A surface that mixes opposite charges with polar groups, and offers little hydrophobic area, requires a binder to replace lost water with well-placed hydrogen bonds and salt bridges. The site studied here, on a peptidoglycan-binding domain-containing protein from Streptomyces, posed this problem to an antibody Fv. All structures and binding effects were computed, and none was measured.

Target sequence: MPTAPTADSVGSAQPGESQTVTGPVLRRGDKGPEVAELQQRLRQLSFYTHDITGNFNIQVENSVRSYQSARGISAEPGVYDAATRRSLESETSETSEPD

Starting Fv: VH: EVQLVESGGGLVQPGGSLRLSCAASGFTFNDYYMNWVRQAPGKGLEWVGEIDKNNFGPTTHYAESVKGRFTISRDDSKNSLYLQMNSLKTEDTAVYYCARDNGGDGGGGYYDYDMQPWGQGTTVTVSS VL: DIVMTQTPLSLSVTPGQPASISCKSSQSLPEDSGNYYLNWVLQKPGQSPQRLIYEASKRASGVPDRFSGSGSGTDFTLKISRVEAEDVGVYYCMQSEQTITFGQGTKLEIK

Structure prediction before any mutation:
């Protein structure tokens, strides 16, 4: 599902720029590599403490909710939307080994 | 002592509506997820849905069989859980249980229990 | 939804004999640090359900050691090494990986 990009007044008129954080909205029930990446990033910050399963279960939902609360993100609780993704990706890396 | 008491069951026509209540006592209600589970006559248990703790903006999840027809809510000031059932069908006939759940905040594999206690149930009959 | 399928649906056992109940999931349940989000519950006649086994193999507090659980992936088993009269009731497997779904139940009776 597409997510709303940042409120960038230039909009989509600047193709090719890497400023916009994009990716699917993820929620309870989703599966796949994007869920695995979310789990890895949350684990880098110790919000998620379970295995990297690629399954958006109740543990991932709670971790996203806790992250959103800790960062003051105004978003649907427990749903990994564009605003939450932008925040999380700004302070984490894609590697599975944060140390 | 921890107690859950359901009420509001009764006889209703197909297409009708009914609201169930679950009164909680003996624990800090706002710290827990709550669930509805039903059991049709002579049948097994079927999970209906869950509601998260209010202090994080409660989310709800539903079984496919009731999604769009049933709504779970809670009022932490009254230690009460609710199930609003709309567009009732004969297959919704069941005993409805509420159950406390600590699974959300550390759920899954690290807790001894994820559904205790259960109430005694309230009976809903959907019949012409 | 993940469908949980139990076999047998009914079991009649002489006291002191073993019993075994199978539970199969429609999707592989992922392992989380050696554990599975798979539970067994018992509903005794006229009572609300109570949890017996969590994480596929761990006994809940107060559950006798004649009850044991095992399994992985899609295949899980509850065993009772020596059935006693107090064990009558309906046994359900329950997964909590995504949402919660129950098996159909296995009614255990004493012969």

Binder residues are marked HC (heavy chain) or LC (light chain) and numbered sequentially along each chain; unmarked residues belong to the target. In the starting model, the HC faced R28, I58, E61, N62 and R65, while the LC lay along loops bearing K31, H50, D51, N55 and N57. Each variant was compared with its parent, the best design up to that point.

HC E50S replaced a CDR-H2 glutamate that formed a salt bridge with R28 while lying near the like-charged E61. The result was a predicted loss, and the parent was kept. The variant could not be placed reliably on the target. Serine is short and neutral, so losing the salt bridge probably outweighed any relief from repulsion.

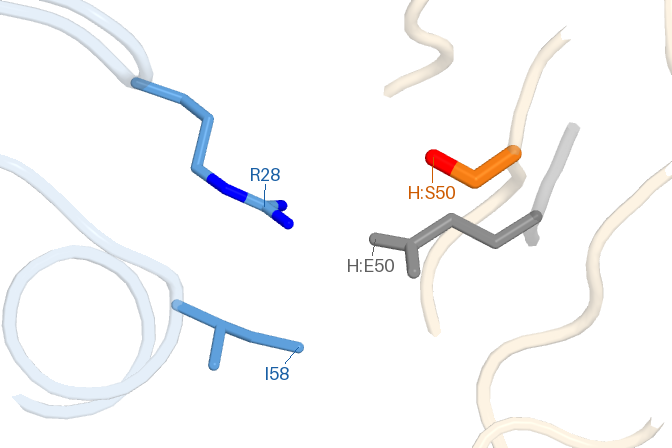
HC E50S is shown with the old side chain in gray, the new one in orange, and target R28 and I58 in blue. Only one of the repeated predictions is pictured each time, with dashes for its possible hydrogen bonds; the text goes by what most predictions agree on, which may be fewer bonds.

HC Y110T was combined with LC D32Y. The CDR-H3 tyrosine only grazed H50, whereas the CDR-L1 aspartate lay against H50 and hydrogen-bonded to it and to the backbone of D51, despite that residue's like charge. The pair gave a predicted loss and was dropped. No dependable binding geometry emerged. A bulky ring may have disrupted the aspartate's hydrogen bonds, although the two effects were not separated.

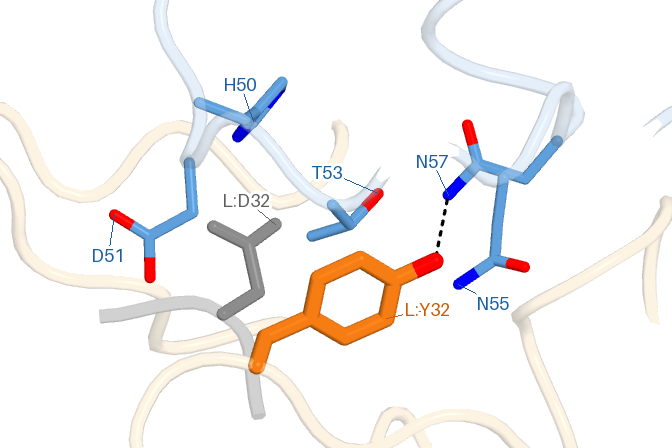
LC D32Y is shown with target H50, D51, T53, N55 and N57.

HC D112Y changed a CDR-H3 aspartate that had no persistent contact with the target. A predicted gain made this variant the parent. The tyrosine made no lasting contact either, but HC Y113 now rested on I58, and LC Y37 both packed against Q59 and hydrogen-bonded to it. The benefit was presumably indirect, perhaps through a change in loop conformation.

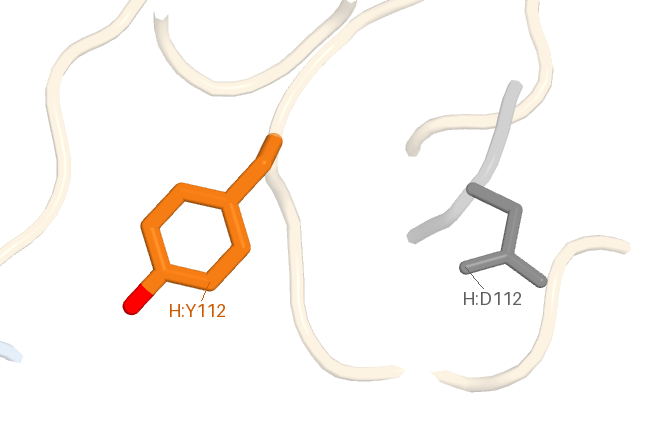
HC D112Y is shown with the old binder laid onto the new pose and no target residue near enough to draw.

LC S33D and LC Y37F altered two CDR-L1 residues: a serine that hydrogen-bonded to D51 through backbone and side chain, and the tyrosine that engaged Q59. A large predicted loss followed, leaving the parent in place. The complex was too uncertain to assign contacts. An added carboxylate could have repelled D51, and phenylalanine lacks the hydroxyl for bonding to Q59; either or both may have mattered.

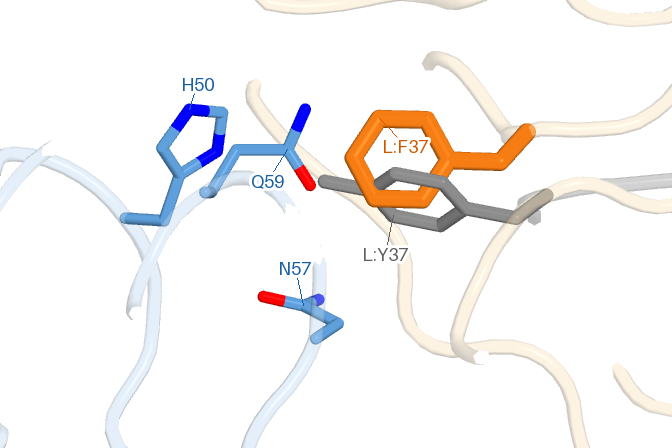
LC Y37F is shown with target H50, N57 and Q59.

HC Y110T was next paired with LC E97T. In this parent the tyrosine leaned on H50, and the CDR-L3 glutamate touched and hydrogen-bonded to N55. The variant was discarded after a large predicted loss. Its placement was unresolved, but threonine plausibly lacked the reach of one or both original side chains.

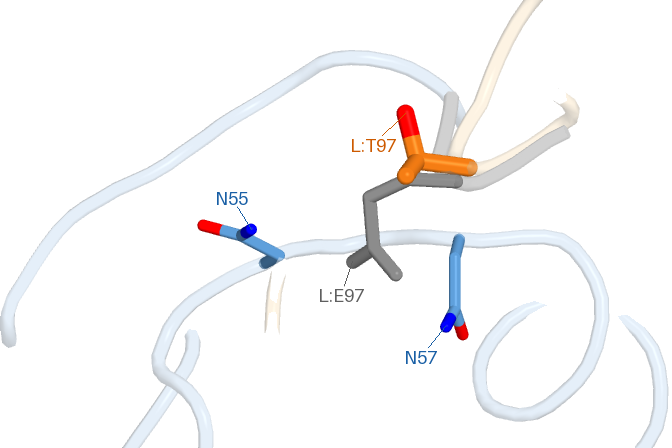
LC E97T is shown with target N55 and N57, the variant laid onto the parent's pose.

HC G104Y and LC T99Y introduced tyrosines at CDR-H3 and CDR-L3 positions that had no regular partner on the target. Together they yielded a predicted gain and were carried forward. LC Y99 packed against R28 and LC E97 regained a hydrogen bond to N57, while HC Y104 found no stable partner. The added contacts may have helped, but an indirect effect of replacing the flexible glycine was also possible.

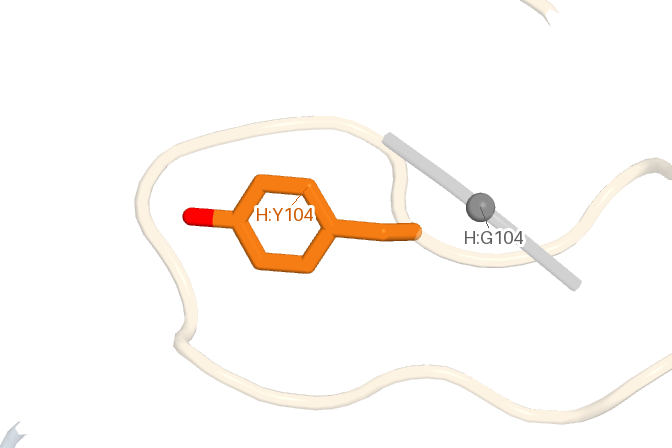
HC G104Y is shown with no target residue close enough to draw.

HC D101L replaced a CDR-H3 aspartate that brushed I58, and LC Y37S replaced the tyrosine bonded to Q59. The predicted loss was large, and neither was retained. No trustworthy complex was obtained. Serine was probably too short to reach Q59, consistent with the earlier loss involving LC Y37, though both variants carried a second replacement.

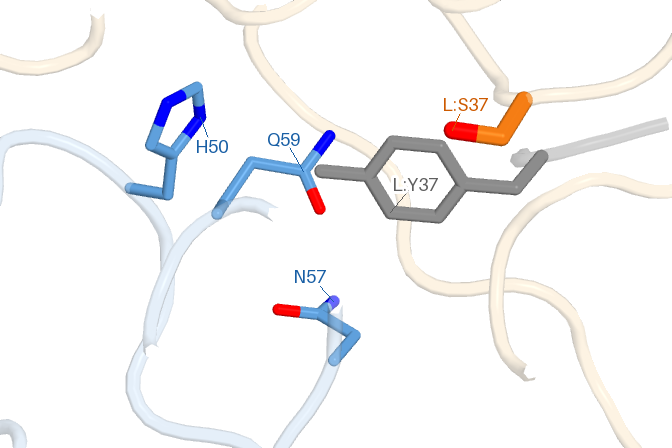
LC Y37S is shown with target H50, N57 and Q59.

HC D52S came with LC N35A. The CDR-H2 aspartate lay against R65 in a salt bridge but was also close to E61; the CDR-L1 asparagine had no consistent contact. This variant showed a predicted gain and became the parent. HC S52 hydrogen-bonded to R65, as HC T59 now did too. Neutral hydroxyls may have satisfied the arginine without repelling E61, although a contribution from the alanine could not be excluded.

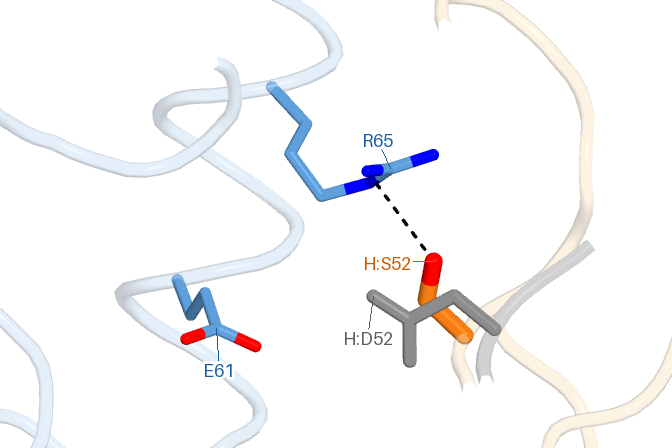
HC D52S is shown with target E61 and R65.

HC Y33R and HC G107I replaced a CDR-H1 tyrosine, which rested on I58 and hydrogen-bonded to N62, and a CDR-H3 glycine with no sustained contact. The outcome was a predicted loss, so the parent stood. The arginine kept both contacts and formed a salt bridge with E61, but sat near R28 and R65. The isoleucine reached F47 and S66, and HC T59 traded its bond to R65 for contact with P77. Repulsion among the three arginines may have outweighed these additions.

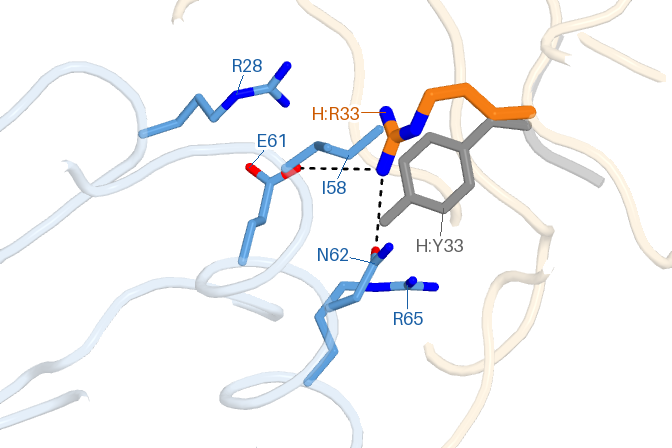
HC Y33R is shown with target R28, I58, E61, N62 and R65.

HC G57Y was tested with LC Y99D. The CDR-H2 glycine bonded to R65 through its backbone, and the tyrosine lay against R28 and hydrogen-bonded to its main chain. The prediction was essentially unchanged, and the parent was retained. HC Y57 preserved the backbone bond and added packing with P77, while LC D99 formed a salt bridge with R28. Both replacements may have been tolerated, or their effects may have cancelled.

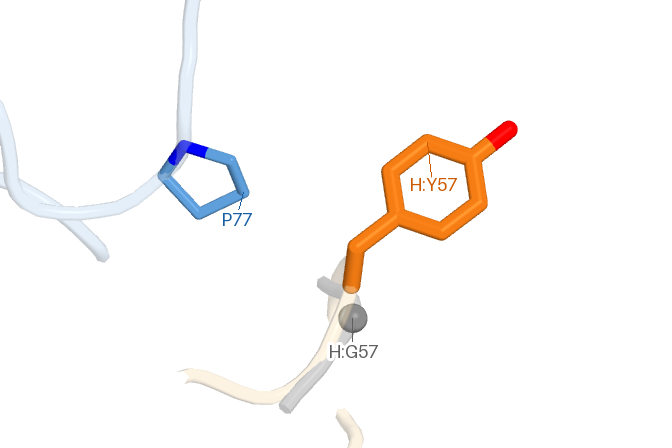
HC G57Y is shown with target P77.

HC N102R and HC Y104D put opposite charges at two CDR-H3 positions, neither of which steadily touched the target. A predicted gain resulted, and both entered the parent. HC R102 packed against I58, and HC D104 lightly touched N62. Elsewhere, HC Y33 gained a hydrogen bond to E61, and HC S52 settled against R65. The arginine's aliphatic stem may have helped cover I58, but its share of the gain was not isolated.

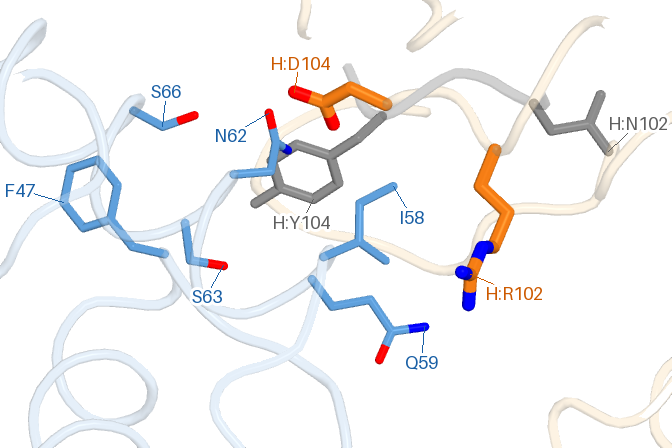
HC N102R and HC Y104D are shown with target F47, I58, Q59, N62, S63 and S66.

LC Y99V, made alone, removed the ring that lay against R28. Neither a gain nor a loss was predicted, and the tyrosine stayed. Valine made only marginal contact with R28, suggesting that aromatic packing at this position contributed little.

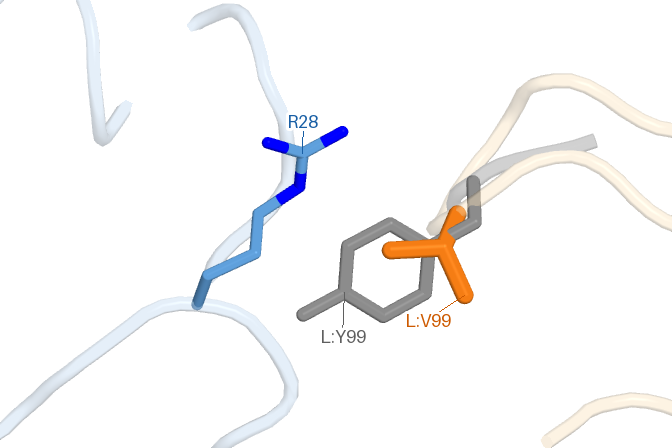
LC Y99V is shown with target R28.

HC K53P and LC D32H replaced a CDR-H2 lysine whose backbone bonded to R65 and the aspartate that engaged H50 and the D51 backbone. They produced a large predicted loss and were set aside. The binding mode could not be determined. Proline may have distorted the loop around R65, and histidine, like tyrosine before it, may have failed to reproduce the aspartate's hydrogen bonds.

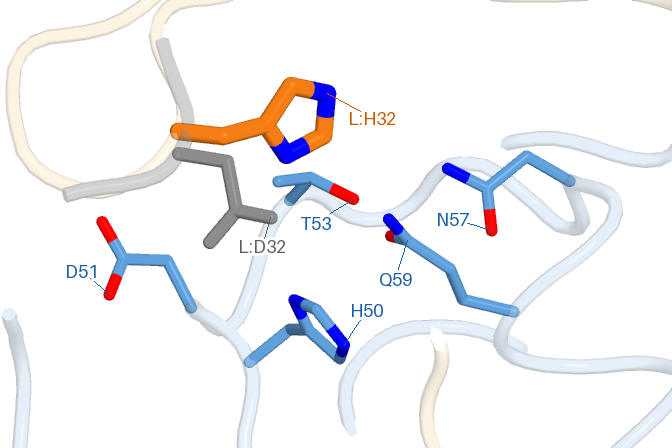
LC D32H is shown with target H50, D51, T53, N57 and Q59, the variant laid onto the parent's pose.

HC P58G replaced a CDR-H2 proline that scarcely met R65. It brought a predicted loss and was not adopted. The glycine had no stable contact, and R65 lost its bonds to the backbones of HC K53 and HC N55, along with its packing against HC S52. New contacts from HC Y33 to N62 and R65, and from HC F56 to N62, evidently did not compensate. The proline had probably held the loop in shape.

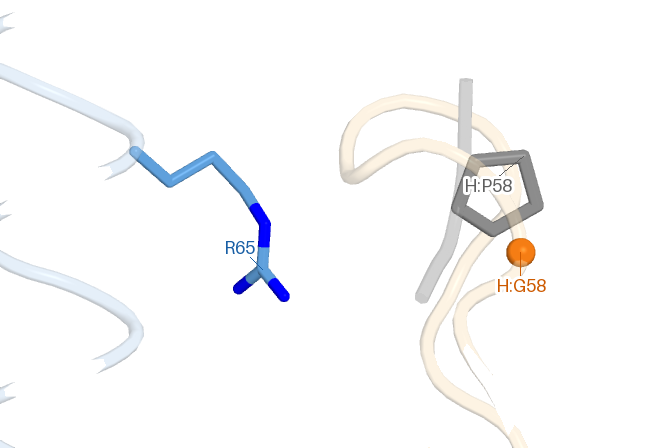
HC P58G is shown with target R65.

HC E50Q substituted an amide for the carboxylate that paired with R28 near E61. This caused a large predicted loss, and the glutamate was kept. The modelled complex was unreliable. Because glutamine preserves length but not charge, this result and that for serine both pointed to a need for negative charge here.

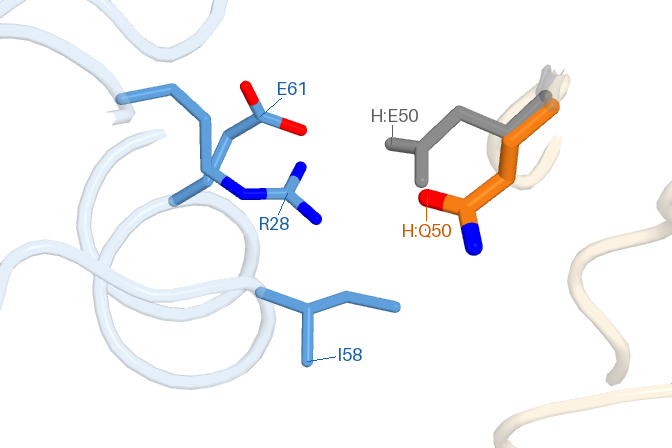
HC E50Q is shown with target R28, I58 and E61, the variant laid onto the parent's pose.

The best design overall carried HC D52S, HC N102R, HC G104D (by way of tyrosine), HC D112Y, LC N35A and LC T99Y. It showed a large predicted gain over the starting Fv, with an interface modelled at moderate confidence.

Final Fv: VH: EVQLVESGGGLVQPGGSLRLSCAASGFTFNDYYMNWVRQAPGKGLEWVGEISKNNFGPTTHYAESVKGRFTISRDDSKNSLYLQMNSLKTEDTAVYYCARDRGDDGGGGYYYYDMQPWGQGTTVTVSS VL: DIVMTQTPLSLSVTPGQPASISCKSSQSLPEDSGAYYLNWVLQKPGQSPQRLIYEASKRASGVPDRFSGSGSGTDFTLKISRVEAEDVGVYYCMQSEQYITFGQGTKLEIK

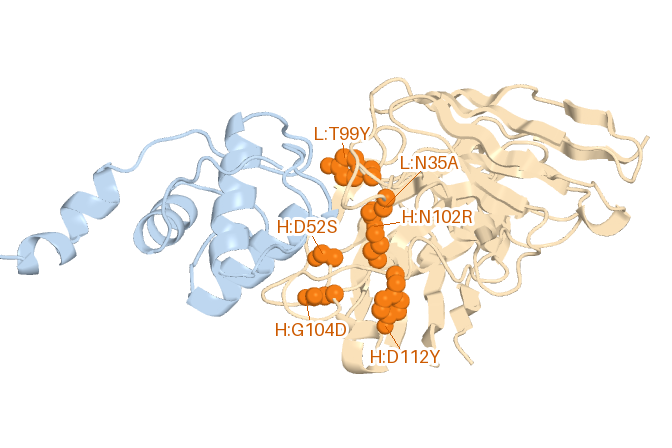
The final complex is shown with the target in pale blue, the binder in pale orange, and side chains that differ from the start as orange spheres.

On the HC side, the predictions favored glutamate at HC 50 opposite R28, and a CDR-H2 loop that retained HC P58 and met R65 with backbone groups and small hydroxyl side chains at HC 52 and HC 59. The best design covered I58 with HC Y33 and HC R102, and tyrosine at HC 112 appeared to help indirectly. On the LC side, where the evidence came from paired replacements, they favored keeping LC D32 and LC S33 at H50 and D51, LC Y37 at Q59, and LC E97 at N55 and N57. LC 99 accepted varied side chains. The predictions argued against neutralizing HC 50 or loosening CDR-H2 with glycine at HC 58 and, less directly, against a positive charge at HC 33, a ring at LC 32, an acid at LC 33, proline at HC 53, or shortening HC Y110.